Biochemist: This site mixes exposed hydrocarbon with acidic and basic side chains, so a binder must cover greasy surface while accommodating charges of both signs. The target is a cytidylate kinase-like family protein from a Bacteroidales bacterium.

Target sequence: MNDTNQKFIVNIGRQIGSGGLEIGRKLSELLQVDFYDKALLKMAAKESGLDSSYFEKADETPTDRLSFALFSNPLNISSRKVLDKDELFKMQSNVIREVARKKSCVIVGRTSDYILRDFPNSFNFFIHAPYEERLKWLVQKEKISERRAAHMIHKIDRQREHYYNYYTNKKWGLSASYHLSIDSSILGFEGTALLFKSFIEQTLLHKVK

The starting 64-residue minibinder: SKEKRIIKRLLKKIVRIMEESKGGISLDYVQYLYSMYLEKNGGDIVKALRETAKTVRKDLKKMQ

The predicted pose of the binder on its target:
Amino acid sequence: MNDTNQKFIVNIGRQIGSGGLEIGRKLSELLQVDFYDKALLKMAAKESGLDSSYFEKADETPTDRLSFALFSNPLNISSRKVLDKDELFKMQSNVIREVARKKSCVIVGRTSDYILRDFPNSFNFFIHAPYEERLKWLVQKEKISERRAAHMIHKIDRQREHYYNYYTNKKWGLSASYHLSIDSSILGFEGTALLFKSFIEQTLLHKVK
Amino acid sequence: SKEKRIIKRLLKKIVRIMEESKGGISLDYVQYLYSMYLEKNGGDIVKALRETAKTVRKDLKKMQ
């Protein structure tokens, strides 16, 4: 059931290799809503006019997108950033609020569940999977050794955990922090997306009555 | 300014490699490499980007 009269927001946290981006993208297609990840938020800020001083006429070259993706992570240990750490978080939070205010959408990462905690009809999901499944997927997808994939899992999940915990004072991945937390290896990426769609639709139906 | 020009050149190099891979070298992977090399090099952005570029170039050759 696609109820276009009710605006809603889907916030997805995830372990790396659990299919978070793939499931989020599939879900946005099933619901016919916009999809945002960390790279696309820069483009959304430019289109909305937010913080135009940070997004001058520099346009949307692939180099600018990479630069934004690499240098907008507030928890990098490097002190060489375009903005200070708290200003970067504030800017990203404003962009997330702006895109969520306009239309229904799916947002992956960036602590959007916390940023949007007071928005009506917000759905907070967390996607995890067994380590062995995530390892195999990364080896196949990124075409890297098991040793490199294992290191990637450790580093990326730690970074996501530190980012979330630091800005929210909550515990990343704790099931009680989410409306639905699921192992994506059970139903696969498409099945997980369908389950999320069903959860959203049933919730919105109950709110009508 | 000189450092900014070097950084821009390195980012362009990495982007070209990512485009040549036709999706085989993902943004998540590049971010992972940069973050790892940044830590290894004590926060030196230029060194981290150079190592990232070298690694993804090697990875691209393995895909071909």

Structural biologist: All the structures and binding effects here are computed, not measured.

Biochemist: Suppose S26K goes into the binder. What happens to binding?

Structural biologist: It probably weakens, so we keep the starting design. Ser26, in the loop before the binder's second helix, hydrogen-bonds to target Glu142. Lysine might seem a natural partner for that acid, but the mutant cannot be placed reliably on the target, leaving the cause uncertain.

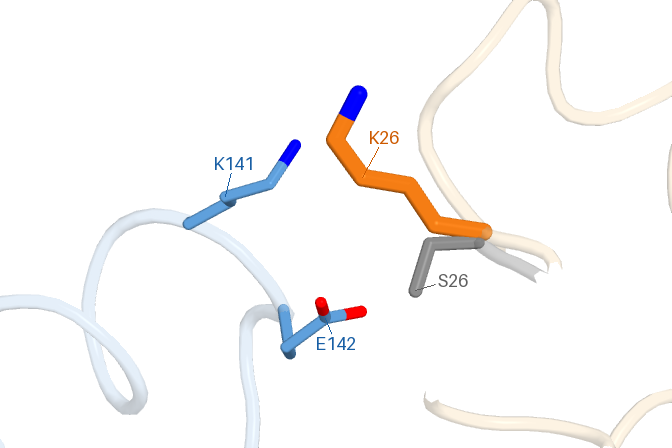
S26K, overlaid on the earlier design's pose near target Lys141 and Glu142, with the old side chain gray, the new one orange and target residues blue. Here and below, any dashes link polar atoms that lie close in one sampled model; the text goes by what most predictions agree on, which may be fewer bonds.

Biochemist: Say we engineer in G43T. Gain, loss or no real change?

Structural biologist: No real change is predicted, and glycine stays. In this binder loop, a backbone hydrogen bond to target Ser78 gives way to threonine packing against target Ile77, perhaps an even trade.

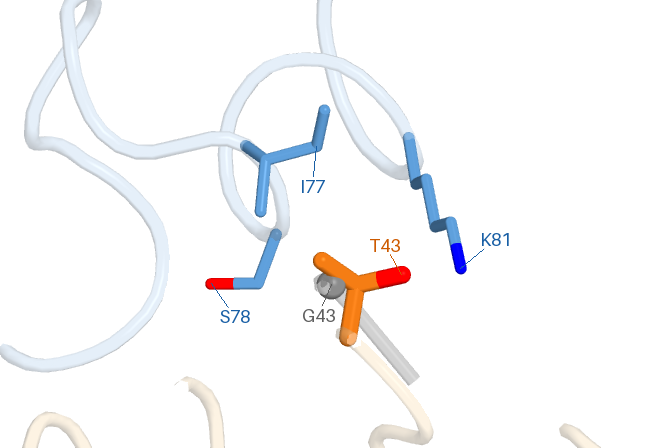
G43T with target Ile77, Ser78 and Lys81.

Biochemist: Tell me what L11E does to affinity.

Structural biologist: It raises predicted affinity, and this mutant becomes the working design. Leu11, in the first helix, lies against target Leu66 and Ser67. Glutamate instead hydrogen-bonds to Ser67 and rests on target Phe71, plausibly because it offers both a polar tip and a hydrocarbon stem. The binder also shifts, bringing its Asp28 against target Ile16 while its Ile7, Ile14 and Val15 lose some packing, so the benefit may not be purely local.

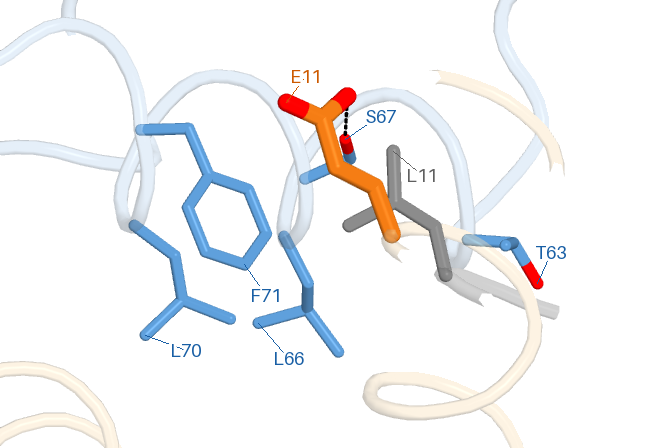
L11E with target Thr63, Leu66, Ser67, Leu70 and Phe71.

Biochemist: Does binding rise with G24N and Q31E together?

Structural biologist: Yes, it is predicted to rise, and both are carried forward. Loop residue Gly24 only grazes the target, whereas asparagine hydrogen-bonds to target Lys143. In the second helix, Gln31 makes only glancing contact, but glutamate's charge allows a salt bridge with target Lys38. The binder repositions too, restoring Ile14 against target Leu66. Neither change can take the credit alone.

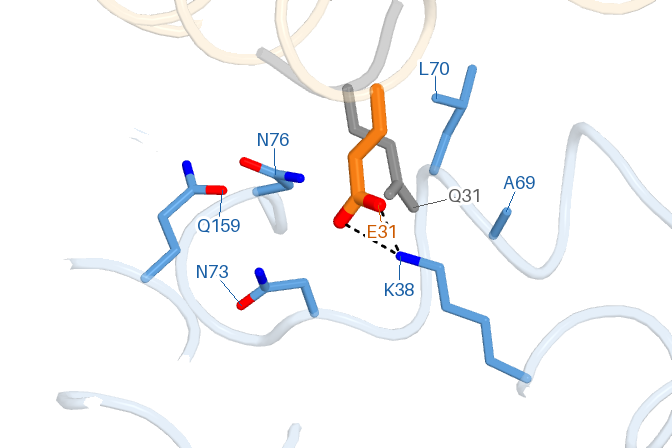
Q31E with target Lys38, Ala69, Leu70 and neighbouring residues.

Biochemist: How would you characterise E3L?

Structural biologist: Favourable: modelled binding improves, and we keep it. Glu3, early in the first helix, forms a salt bridge with target Arg80, while leucine finds no lasting partner. The contacts don't explain the gain.

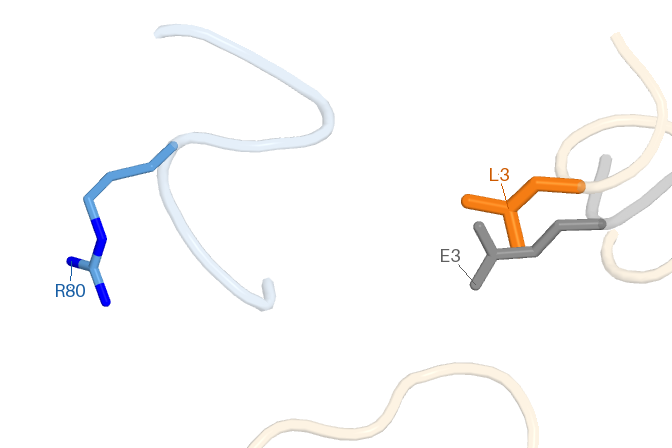
E3L with target Arg80.

Biochemist: What would you anticipate from combining L3E, K4E, T55E and D59S?

Structural biologist: A predicted improvement, so all four enter the working design. The restored Glu3 has no stable contact. Beside it, Lys4 gives up a salt bridge with target Glu56, and its replacement merely brushes target Arg80. In the third helix, Thr55 hardly reaches target Arg148, but the longer, acidic Glu55 forms a salt bridge with it. Position 59 has no persistent partner before or after. The new bridge is a plausible contributor, though it isn't tested alone.

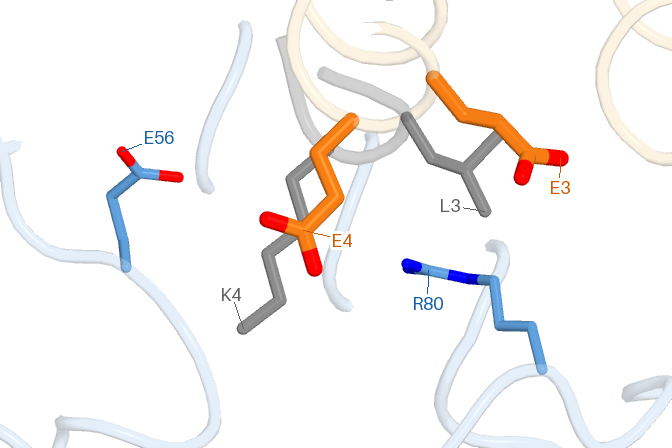
K4E and L3E with target Glu56 and Arg80.

Biochemist: Suppose we introduce L27F. How does binding respond?

Structural biologist: Probably very little, and leucine stays. At the start of the second helix, Leu27 sits against target Lys38, Leu66 and Ala69. The ring keeps Leu66 and otherwise meets target Ala39 and Leu70, while binder Met18 loses its contact with Leu66. Extra bulk seems to redistribute the packing without improving it.

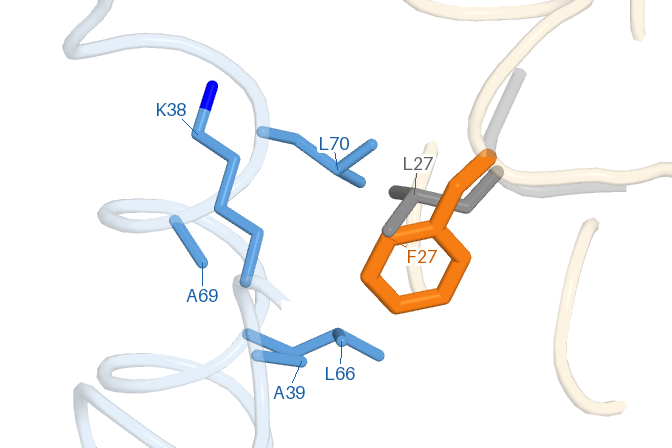
L27F with target Lys38, Ala39, Leu66, Ala69 and Leu70.

Biochemist: And Y29L: gain, loss or neither?

Structural biologist: A computed gain, which we carry forward. Tyr29, in the second helix, packs against target Glu142, Ile144 and Met152 and hydrogen-bonds to target Arg148. Leucine keeps the packing without that bond. Binder Asn24 and Ser59 gain hydrogen bonds involving the backbone, to target Lys141 and Glu142 respectively, although a few contacts elsewhere go, including binder Ser35's bond to target Gln159. The smaller side chain may let this region settle closer.

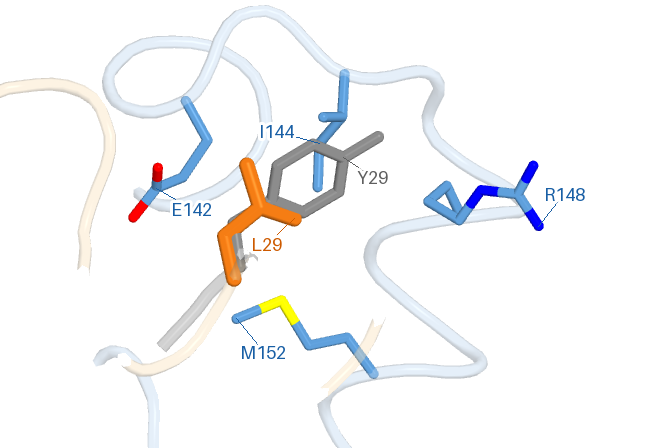
Y29L with target Glu142, Ile144, Arg148 and Met152.

Biochemist: What does L29R do to affinity?

Structural biologist: It lowers the predicted affinity, so Leu29 remains. Arginine packs against the same residues and even hydrogen-bonds to the backbone of target Glu142. But the Asn24 and Ser59 bonds that came with leucine disappear, and Ser35's bond returns. That resembles the tyrosine arrangement, suggesting that a large side chain here hinders the neighbouring contacts.

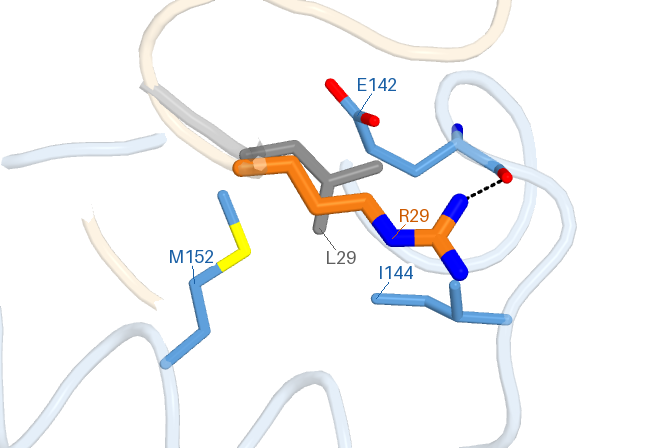
L29R with target Glu142, Ile144 and Met152.

Biochemist: Does binding rise after Y34F?

Structural biologist: No, the prediction stays flat, and the working design keeps tyrosine. Either ring, projecting from the second helix, lies against target Leu70 and Asn76. Phenylalanine also reaches target Phe71, as does binder Ile45, without a clear benefit. The hydroxyl appears dispensable.

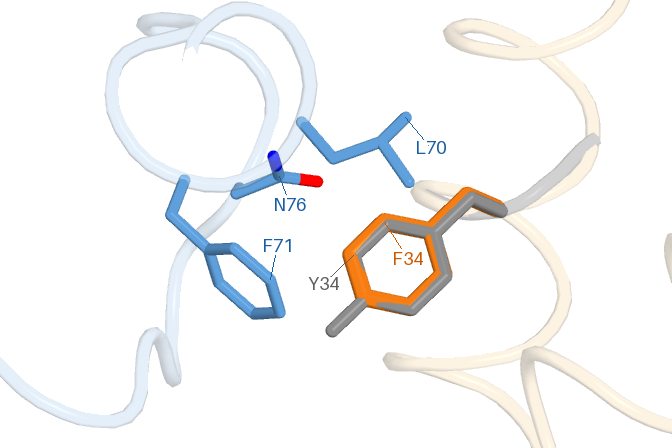
Y34F with target Leu70, Phe71 and Asn76.

Biochemist: Characterise Y34F together with M36E, R57Q and K58E.

Structural biologist: Favourable in the modelling, and all four are adopted. Phe34 retains target Leu70 but loses Asn76. Further along that helix, Met36 rests against target Arg148, whereas glutamate forms a salt bridge with target Lys155. Positions 57 and 58, in the third helix, have no regular contact either way, but their changes make the binder more negative, which may suit this basic stretch of the target. Since Y34F alone is neutral, the gain probably involves the others, which can't be separated.

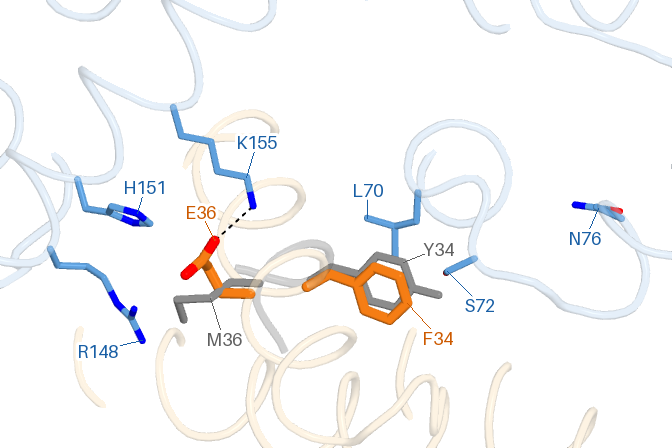
Y34F and M36E with target Leu70, Ser72, Asn76, Arg148, His151 and Lys155.

Biochemist: If you tried L27E, what would you expect?

Structural biologist: A steep predicted decline, so it is dropped. Leucine's contact with target Ala69 is replaced by a negative charge close to target Asp37. The binder shifts, losing the backbone hydrogen bonds from its Asn24 and Ser26 to target Lys141 and Glu142, along with Leu29's packing against target Ile144. Repulsion in a spot suited to hydrocarbon probably disturbs the whole neighbourhood.

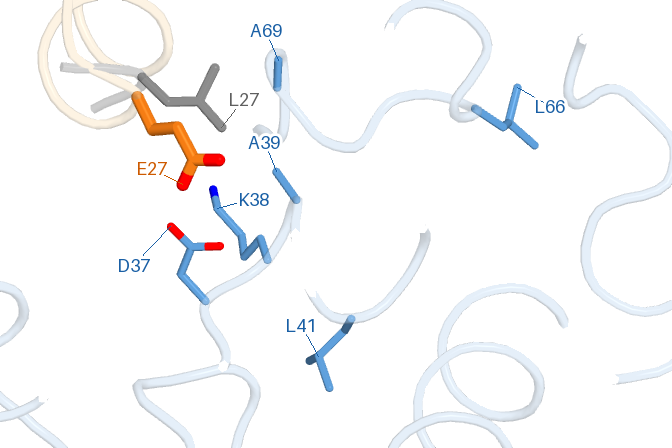
L27E with target Asp37, Lys38, Ala39, Leu41, Leu66 and Ala69.

Biochemist: Suppose we make L29T. What becomes of binding?

Structural biologist: It is likely to stay much the same, and we retain leucine. Threonine loses target Ile144, still packs against Glu142 and Met152, and adds a hydrogen bond to Glu142. With tyrosine and arginine both faring worse than leucine, modest size seems to matter more here than being purely hydrophobic.

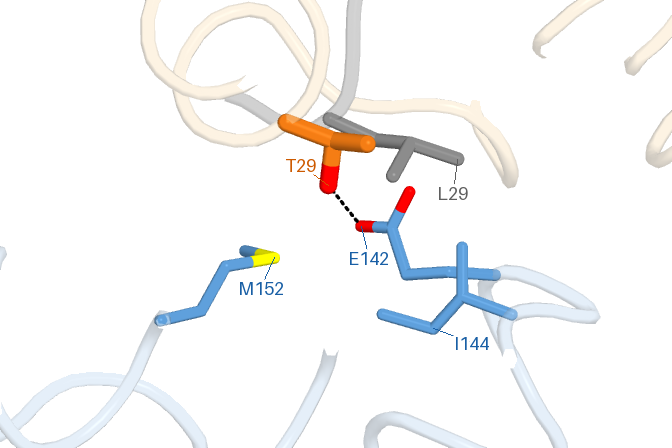
L29T with target Glu142, Ile144 and Met152.

Biochemist: Say we pair L27V with F34N. Gain, loss or no real change?

Structural biologist: No real change in computed binding, so neither is kept. Position 27 trades target Ala69 for Leu70, which position 34 lets go of on becoming asparagine. In the first helix, Ile14 and Val15 gain packing while Glu11 loses its packing against target Ser67. Other nonpolar residues may be compensating for the missing ring.

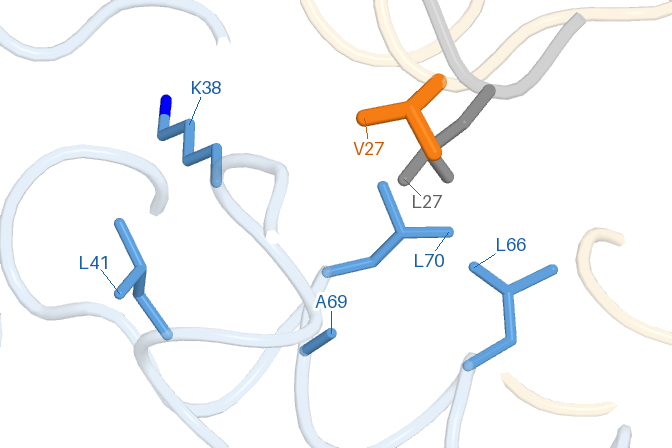
L27V with target Lys38, Leu41, Leu66, Ala69 and Leu70.

Biochemist: Tell me what I14V plus D28Y does to affinity.

Structural biologist: It lowers predicted affinity sharply, and the working design stands. Valine, like Ile14, still touches target Leu66. Asp28, in the second helix, packs against target Ile16 and forms a salt bridge with target Arg160. Tyrosine loses both and lies against target Leu21 and Lys38 instead. Losing the charge pair is the likelier cause, although the two changes aren't tested separately.

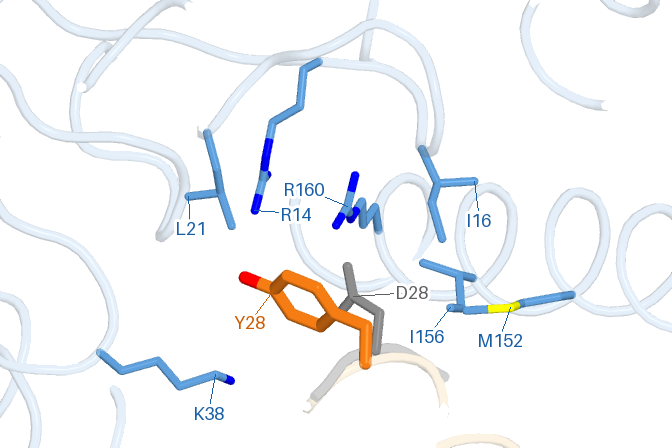
D28Y with target Ile16, Leu21, Lys38, Arg160 and nearby residues.

Biochemist: Does binding go up with I25L?

Structural biologist: No, it stays level in the prediction, and isoleucine remains. Either side chain at this loop position only skims target Glu142, so there is presumably little to gain or lose locally. The binder moves and its Glu11 loses packing against target Ser67, at no evident cost.

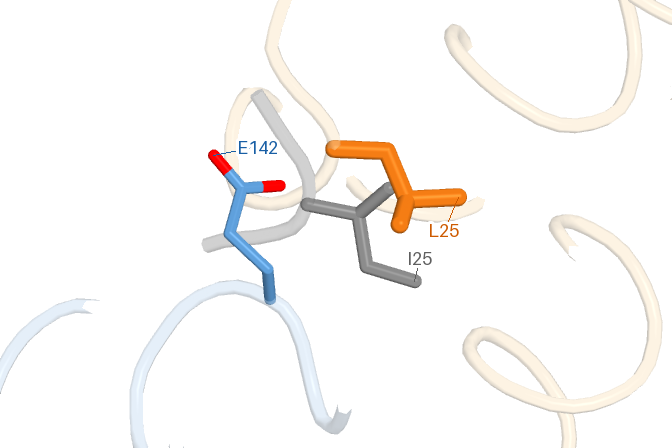
I25L with target Glu142.

Biochemist: How would you characterise S26D?

Structural biologist: Unfavourable: predicted binding suffers, so serine stays. Ser26 hydrogen-bonds to target Glu142 through both backbone and side chain. Aspartate gains a salt bridge with target Lys141 but puts its charge beside Glu142. Binder Gly23 also loses its backbone bond to Lys141, and Ser59 its packing against target Lys143. Lysine fares poorly here too, so a small neutral hydrogen-bond donor may fit better than either charge.

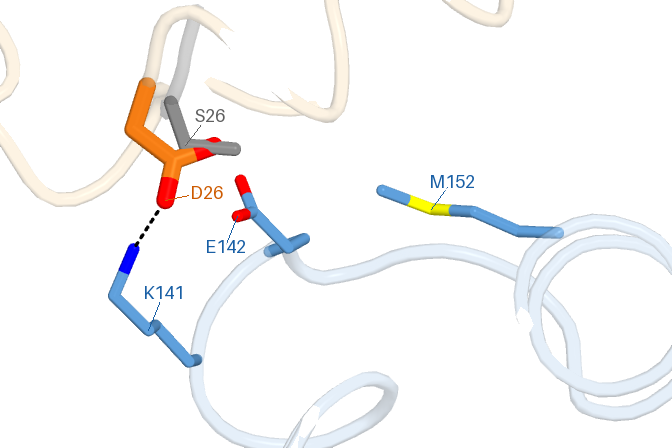
S26D with target Lys141, Glu142 and Met152.

Biochemist: Which design is best overall?

Structural biologist: The one reached by adding Y34F, M36E, R57Q and K58E. It also carries K4E, L11E, G24N, Y29L, Q31E, T55E and D59S. It is predicted to bind far better than the starting design, and its interface is modelled with confidence.

Its sequence: SKEERIIKRLEKKIVRIMEESKGNISLDLVEYLFSEYLEKNGGDIVKALRETAKEVQESLKKMQ

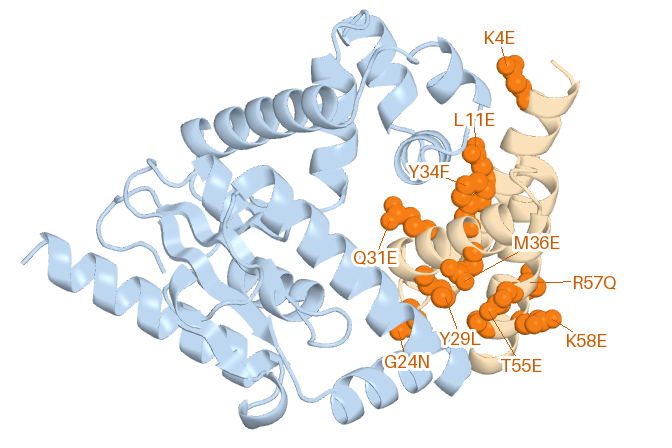
The final complex, with the target pale blue, the binder pale orange and side chains that differ from the start as orange spheres.

Biochemist: So what does this target want from a binder?

Structural biologist: The predictions favour nonpolar cover for target Leu66, Ala69 and Leu70, supplied by binder Ile14, Val15, Leu27 and Phe34, with Glu11 hydrogen-bonding to target Ser67 alongside. Position 27 tolerates hydrophobic side chains of different sizes.

Around target Lys141 to Ile144, they favour backbone hydrogen bonds from binder Gly23, Asn24 and Ser26, a small neutral donor at 26, and a compact, uncharged side chain at 29. Binder Tyr32, never varied, lies across target Arg148, His151, Met152 and Lys155.

The favoured design also meets the target's bases with acids: binder Asp28 with Arg160, Glu36 with Lys155 and Glu55 with Arg148, though each is supported only by combined changes.

The predictions argue against an acid at binder position 27, either charge at 26, a large side chain at 29 and probably a ring in place of Asp28. They also show that a new salt bridge or hydrogen bond need not help when neighbouring contacts are lost with it.